The target was peptidylprolyl isomerase.

Target sequence: MGVTKQLISPGNGTDKPKQGDTITMEYTGTLYDQNAPDNKGKQFDSSVGRGDFQTKIGVGQVIRGWDEGVLSADGGMTLGEKCRLTITGDYAYGSRGFPGLIPPNATLVFDVQLKGINSKMM

Starting binder: SPEAQVEYYREMLERKKRAREEGPDAVDREEVRRLYAAVVTLGYRLKSDKKLYRRMKKIAEELEELLER

Predicted starting complex, target first:
């Protein structure tokens, strides 16, 4: 399993995104560190302060761990939900990573909040 | 550096385009999809730099076209 989900705060329990929906997401991404609190090592990116990120979900526009984490993990996210996704490298940026930012095959930890599904906002 | 990030993804895109010219089986579609996802998600880091972000969006657009073929 390339993505695991830990609930941080429940959403509304009813509104779930479907494949092809446009979602609005707040995220903070860190490198996995087994010795760090919540396994959150060095931060490599965050949408906080830049505006929430919008993407189609379930169509491969984002890393596979996001597609599966949002749509499927533990029954899928609902609107307003905050969760922590731990994503293995093959479900993230793979053997290439990104030089100077994300090591090859790095496992990542994303804290995310689903803020919108299409036009419906939390 | 942010400029180096854009050049890295431009180079990766151009490599995929050249591979595609050798036939549909010469391009690993999953690798192209992974590159596209990286450009979209990591490219968002450049949102505040209009020039660089526009270049990243162009790269994403070209990758999307490659996936549609």
């Amino acid at each position: 399993m390339g993505v695991t989900k830990q609930l941080i705060s429940p959403g509304n329990g009813t509104d779930k995104p479907k494949q092809g929906d446009t979602i609005t997401m707040e995220y903070t991404g860190t490198l996995y560190d087994q010795n760090a609190p919540d396994n959150k090592g060095k931060q490599f990116d965050s949408s906080v302060g830049r505006g929430d990120f919008q993407t189609k979900i379930g169509v491969g526009q984002v890393i596979r761990g996001w597609d599966e984490g949002v749509l499927s993990a533990d029954g899928g996210m609902t609107l307003g939900e905050k969760c922590r996704l731990t994503i293995t490298g093959d479900y993230a940026y793979g053997s290439r990573g990104f030089p100077g930012l994300i090591p090859p095959n790095a496992t990542l930890v994303f804290d995310v909040q689903l803020k919108g599904i299409n036009s419906k906002m939390m | 550096s942010p400029e180096a990030q854009v050049e890295y993804y431009r180079e990766m895109l151009e490599r995929k385009k050249r591979a595609r010219e050798e036939g549909p089986d010469a391009v690993d579609r999953e690798e192209v999809r992974r590159l596209y996802a990286a450009v979209v998600t990591l490219g968002y880091r450049l949102k505040s730099d209009k020039k660089l972000y526009r270049r990243m969006k162009k790269i994403a657009e070209e990758l999307e076209e490659l996936l549609e073929r």

All structures and outcomes here are a model's predictions, plausible but untested by experiment.

## Variant 1: Q5M, A38G, R45V

Combining Q5M, A38G and R45V scored far below the starting design, the first incumbent. Binder Q5 had rested on target F98 and A38 on target Y93, while R45 had hydrogen-bonded to the target's F44 backbone and touched its D45 and L101. The variant could not be placed reliably. Valine lacks arginine's reach and glycine tends to loosen helices, so either may have contributed.

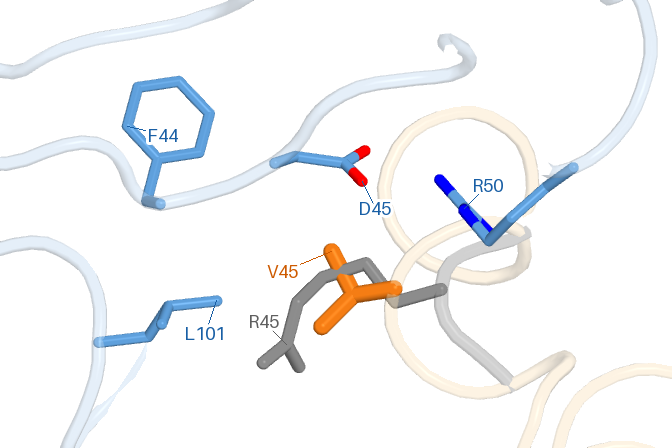
R45V near target F44, D45 and L101, with the old side chain gray, the new one orange and target residues blue. In every panel, a dashed line is a polar contact in that particular model; some don't hold up in repeat predictions, and the text doesn't count them.

## Variant 2: R33H, A37W, L42I

R33H, A37W and L42I also scored far below the incumbent, with no dependable docking. Binder R33 had bonded to the target's V59 backbone, and L42 had nestled among its F44, Y93, F98 and I102. A37 had sat against target V62 and I63, where tryptophan probably had too little room.

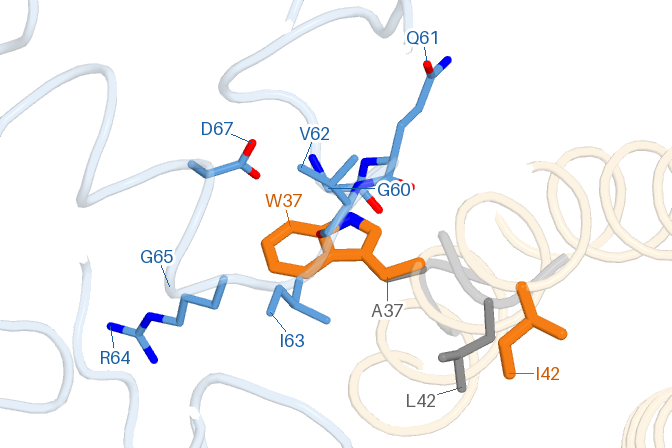
A37W and L42I, overlaid on the earlier pose, near target Q61, V62 and I63.

## Variant 3: Q5G, Y9A, R45L

With Q5G, Y9A and R45L, the design scored far below the incumbent. Binder Q5 and Y9 had both covered target F98, and trimming them presumably exposed that ring. Leucine could not supply arginine's hydrogen bond to the target's F44 backbone either, although no trustworthy complex emerged to show what mattered.

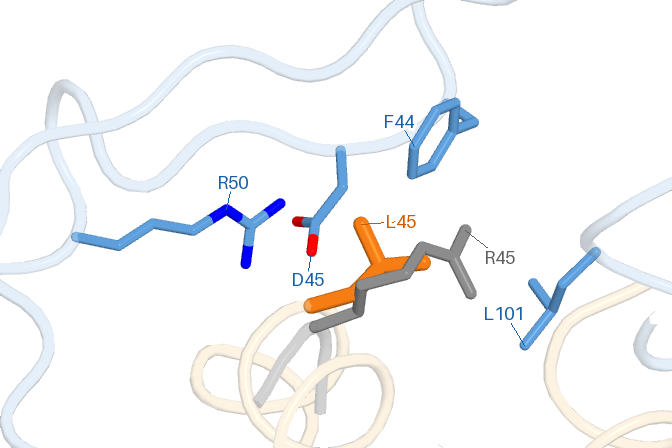
R45L beside target F44, D45 and L101.

## Variant 4: M12W, A37Y, T41E

The mutations M12W, A37Y and T41E scored far below the incumbent and left the binding geometry uncertain. Binder M12 had only grazed target R96, but T41 had touched target V62 and hydrogen-bonded to target Y93. Burying a charge there was probably costly, as was another large ring at binder position 37.

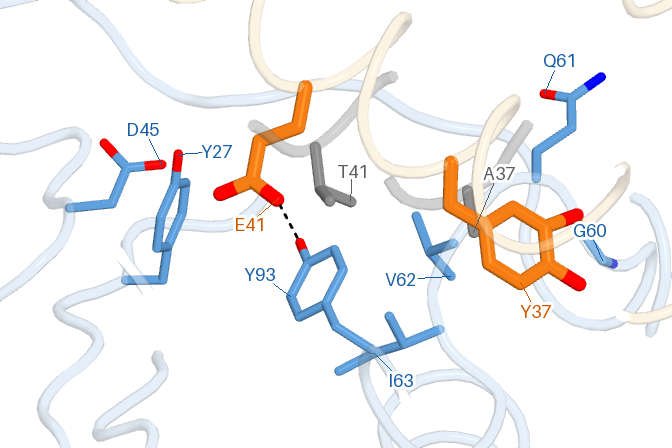
A37Y and T41E among target V62, I63 and Y93.

## Variant 5: R33S, R34H, Y36N

Together, R33S, R34H and Y36N scored far below the incumbent. Binder H34 kept the hydrogen bond to the target's D90 backbone, but S33 let go of target V59 and G60. N36 bonded to the target's G60 backbone while giving up tyrosine's contacts with target Q61. Reduced coverage of this loop may have outweighed gains elsewhere, including a bond from binder Y8 to target R96.

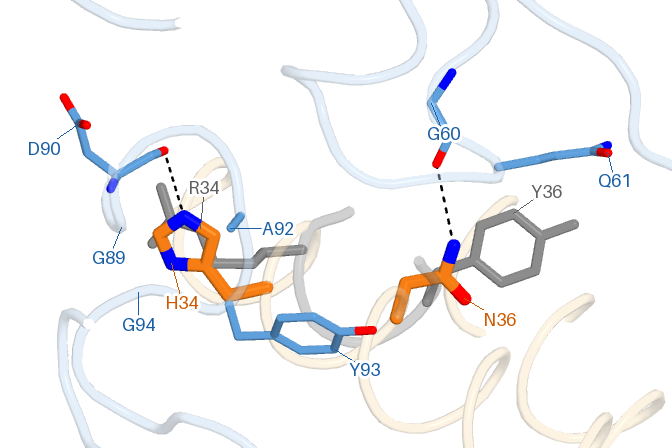
R34H and Y36N with target G60, Q61, D90 and Y93.

## Variant 6: R34E, V40M, Y44P

Introducing R34E, V40M and Y44P gave a design that scored far below the incumbent and had no convincing placement. Binder V40 and Y44 had shared target F53, and Y44 had also met target Y27. Proline removed that ring and probably disturbed the helix, while E34 may have been repelled by target D90.

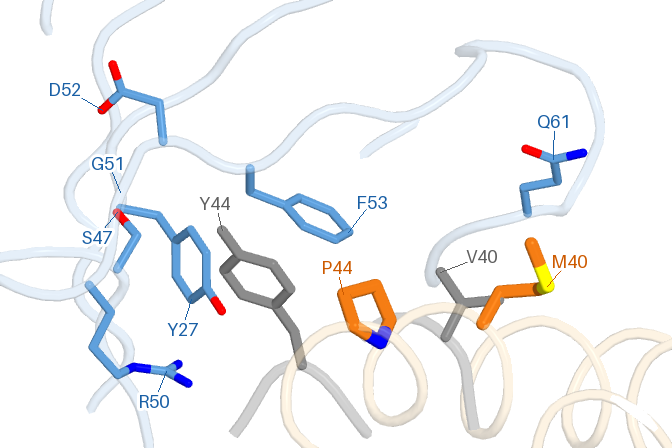
Y44P and V40M near target Y27, F53 and Q61.

## Variant 7: R34Q, Y36R, T41A

R34Q, Y36R and T41A scored far above the incumbent, and all were carried forward. Binder Q34 preserved the bond to the target's D90 backbone. R36 traded tyrosine's hydrogen bond to target Q61 for bonds to the target's V59 and G60 backbone, whose carbonyls suit arginine's donors. A41 gave up target V62 and Y93 and lay against target F98.

Elsewhere, binder R33 gained a salt bridge with target D67 and Y8 a hydrogen bond to target R96, while binder Q5 and Y9 eased off target F98. The interface seemed to have settled differently, but no single mutation could be credited.

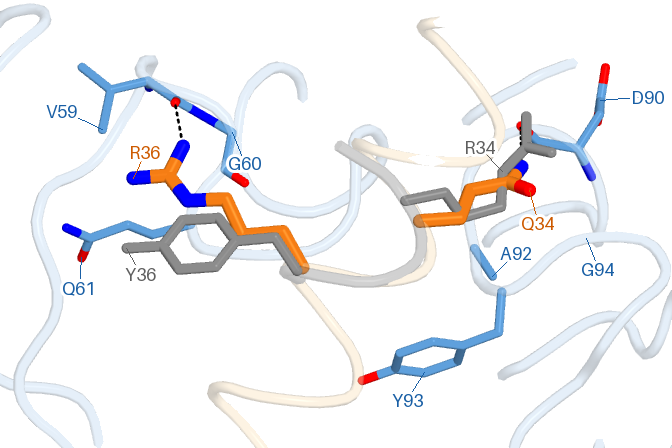
R34Q and Y36R with target V59, G60, D90 and Y93.

## Variant 8: E31Y, R33E, Y44M

The set E31Y, R33E and Y44M scored far below the new incumbent, and its orientation was unresolved. Binder E31 had paired with target R96, and R33 with target D67. Removing one charge and reversing the other likely undid both salt bridges, while methionine offered target Y27 and F53 no aromatic face.

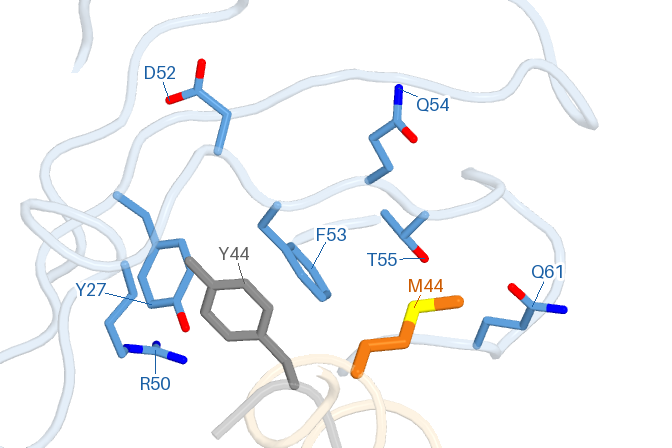
Y44M beside target Y27, R50 and F53.

## Variant 9: Y9L, R36Y, A41I

Carrying Y9L, R36Y and A41I, this variant scored far below the incumbent. Binder L9 touched target F98, Y36 exchanged arginine's backbone bonds for one to target Q61, and I41 met target F53 instead of F98. The links from binder Y8 and E31 to target R96, and from Q34 to target D90, disappeared, suggesting that the binder had shifted.

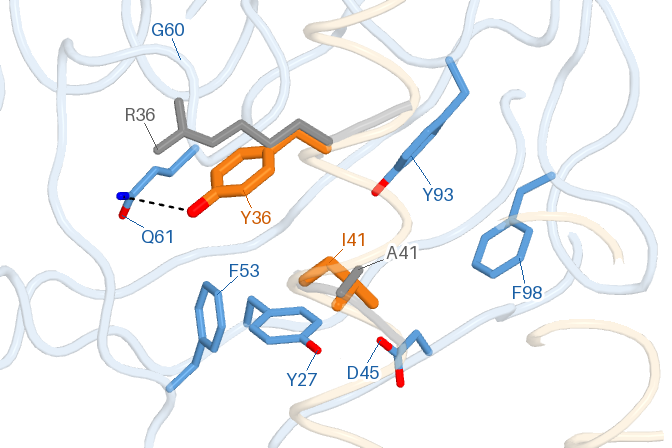
R36Y and A41I among target F53, Q61 and F98.

## Variant 10: R20H, A26L, Y44F

R20H, A26L and Y44F scored above the incumbent and were kept. Binder positions 20 and 26 made no lasting target contact before or after. F44 stayed against the target's Y27, S47 and F53, swapped its R50 for D52, and lost the bond to its G51 backbone. The hydroxyl thus appeared dispensable, though the contacts did not establish which mutation brought the gain.

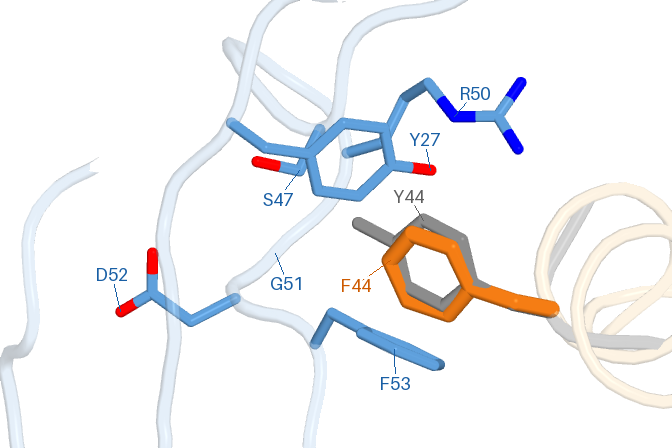
Y44F with target Y27, S47, D52 and F53.

## Variant 11: Q5L, R15E, G43A

With Q5L, R15E and G43A, the design scored about level with the incumbent, which was retained. Binder L5 reached target P99, where glutamine had made no persistent contact, and positions 15 and 43 stayed out of the interface. The added hydrophobic contact brought no evident net benefit.

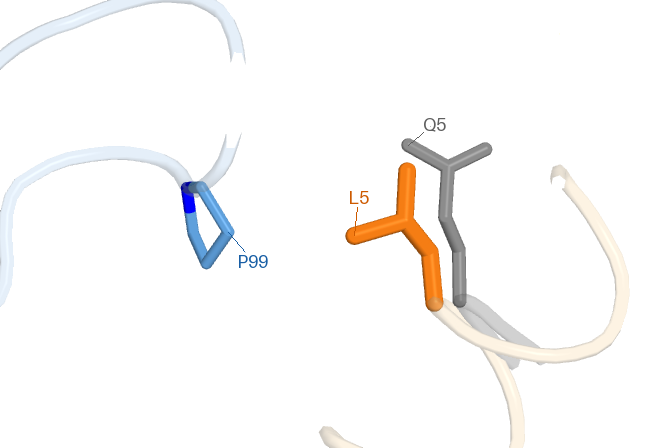
Q5L beside target P99.

## Variant 12: Q5L, K58E, R69Q

Q5L, this time with K58E and R69Q, scored below the incumbent. Binder L5 again met target P99, Y8 gained packing against target R96, and binder positions 58 and 69 remained off the interface. The contacts did not explain the drop; altered charge within the binder was one possibility.

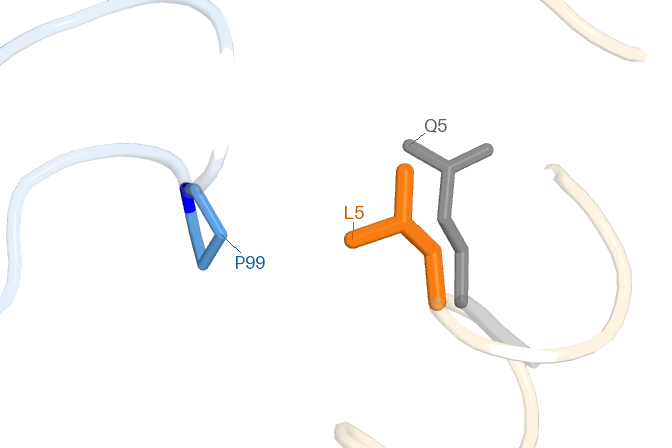
Q5L and the neighboring target P99.

## Variant 13: R33Y, Q34V, K47H

The combination of R33Y, Q34V and K47H scored far below the incumbent, yielding no reliable complex. Tyrosine could not replace binder R33's salt bridge to target D67, nor valine the hydrogen bond from Q34 to target D90. Binder K47 had bonded to the target's R50 backbone, possibly beyond histidine's reach.

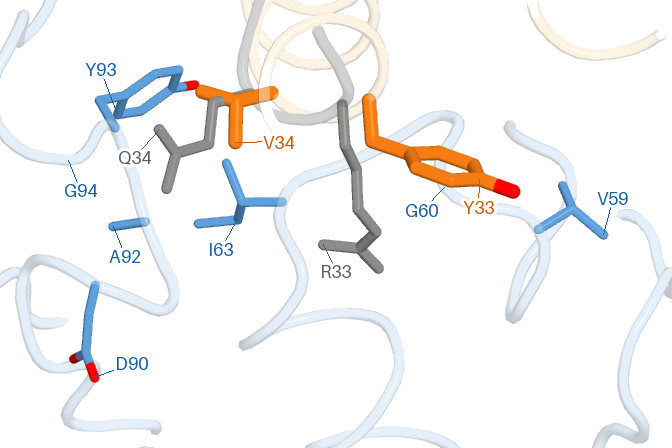
R33Y and Q34V near target G60, D90 and Y93.

## Variant 14: R33V, R36E, L42F

R33V, R36E and L42F scored far below the incumbent, with the docking left in doubt. The arginines that had held target D67 and the target's V59 and G60 backbone were gone, and glutamate cannot donate hydrogen bonds to carbonyls. Phenylalanine may also have crowded target F98, which binder L42 had touched.

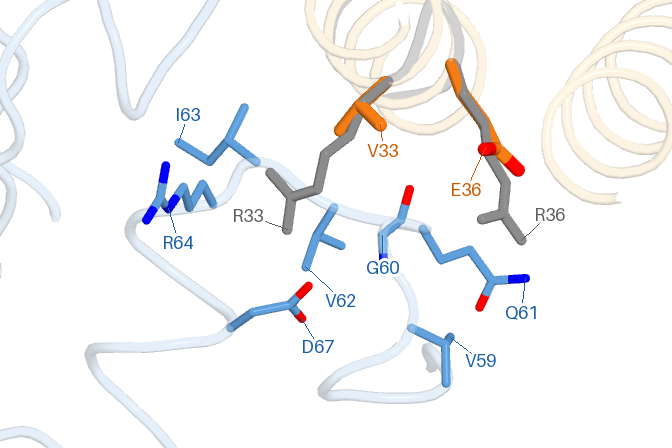
R36E and R33V, overlaid on the earlier pose, near target V59, G60 and D67.

## Variant 15: L26A, A41T, F44P

The reversions L26A and A41T, joined by F44P, scored far below the incumbent. Binder position 26 remained out of contact, and T41 returned from target F98 to target V62 and Y93. P44 kept target F53 and made a backbone bond to target R50, but lost target Y27, S47 and D52. Binder Q34 also released target D90 and Y93, so the disturbance apparently extended along the helix.

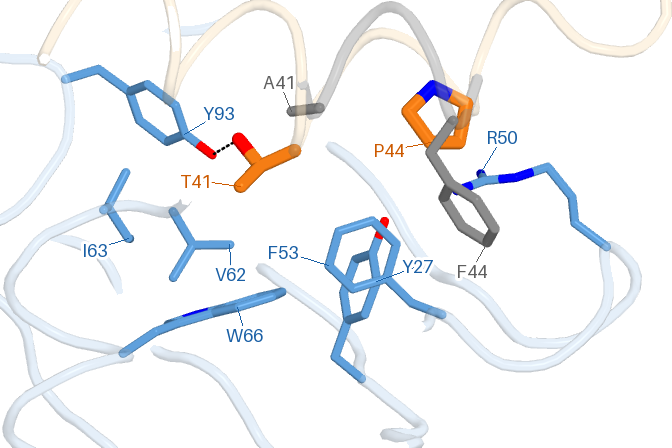
F44P and A41T with target Y27, F53, V62 and Y93.

## Variant 16: R36F, A38I, R45T

A design bearing R36F, A38I and R45T scored far below the incumbent and found no well-defined seat. The new side chains could not reproduce binder R36's backbone bonds or R45's salt bridge to target D45. Isoleucine was probably too bulky where binder A38 had fitted against target Y93 and F98.

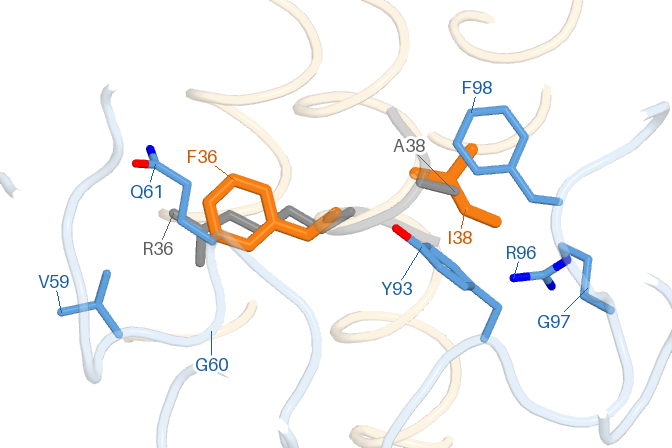
R36F and A38I near target V59, G60, Y93 and F98.

## The resulting design and the target's preferences

Variant 10 was the best design and scored far above the start, carrying R20H, A26L, R34Q, Y36R, T41A and Y44F. Its interface was predicted with confidence.

Final binder: SPEAQVEYYREMLERKKRAHEEGPDLVDREEVRQLRAAVVALGFRLKSDKKLYRRMKKIAEELEELLER

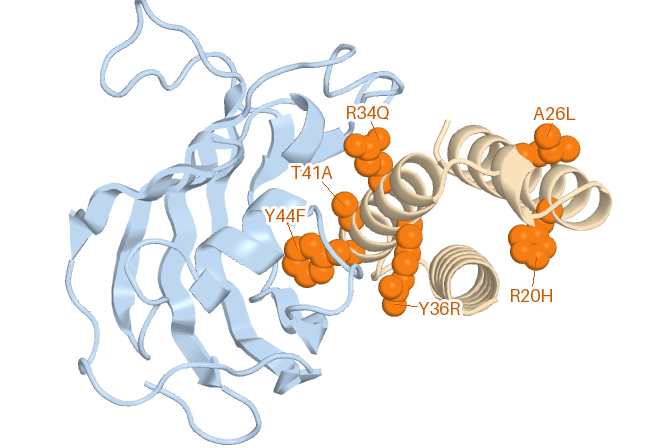
The final complex, with the target pale blue, the binder pale orange and side chains changed from the start as orange spheres.

The predictions favored an interface carried by the binder's second helix, with alanines at 37, 38 and 41 lying close against target V62, I63, Y93 and F98. Larger hydrophobic side chains flanked them: binder V40 on target F53, L42 on target F98, and an aromatic ring at 44 against target Y27 and F53.

Around that core, they favored binder arginines at 33 and 45 for target D67 and D45, another at 36 for the target's V59 and G60 backbone, and a donor such as glutamine at 34 for its D90 backbone. Binder Y8 and E31 engaged target R96.

They disfavored designs that enlarged the central alanines, put proline at 44 or removed the interface arginines. Because mutations always came in groups, these preferences remained inferences about each position.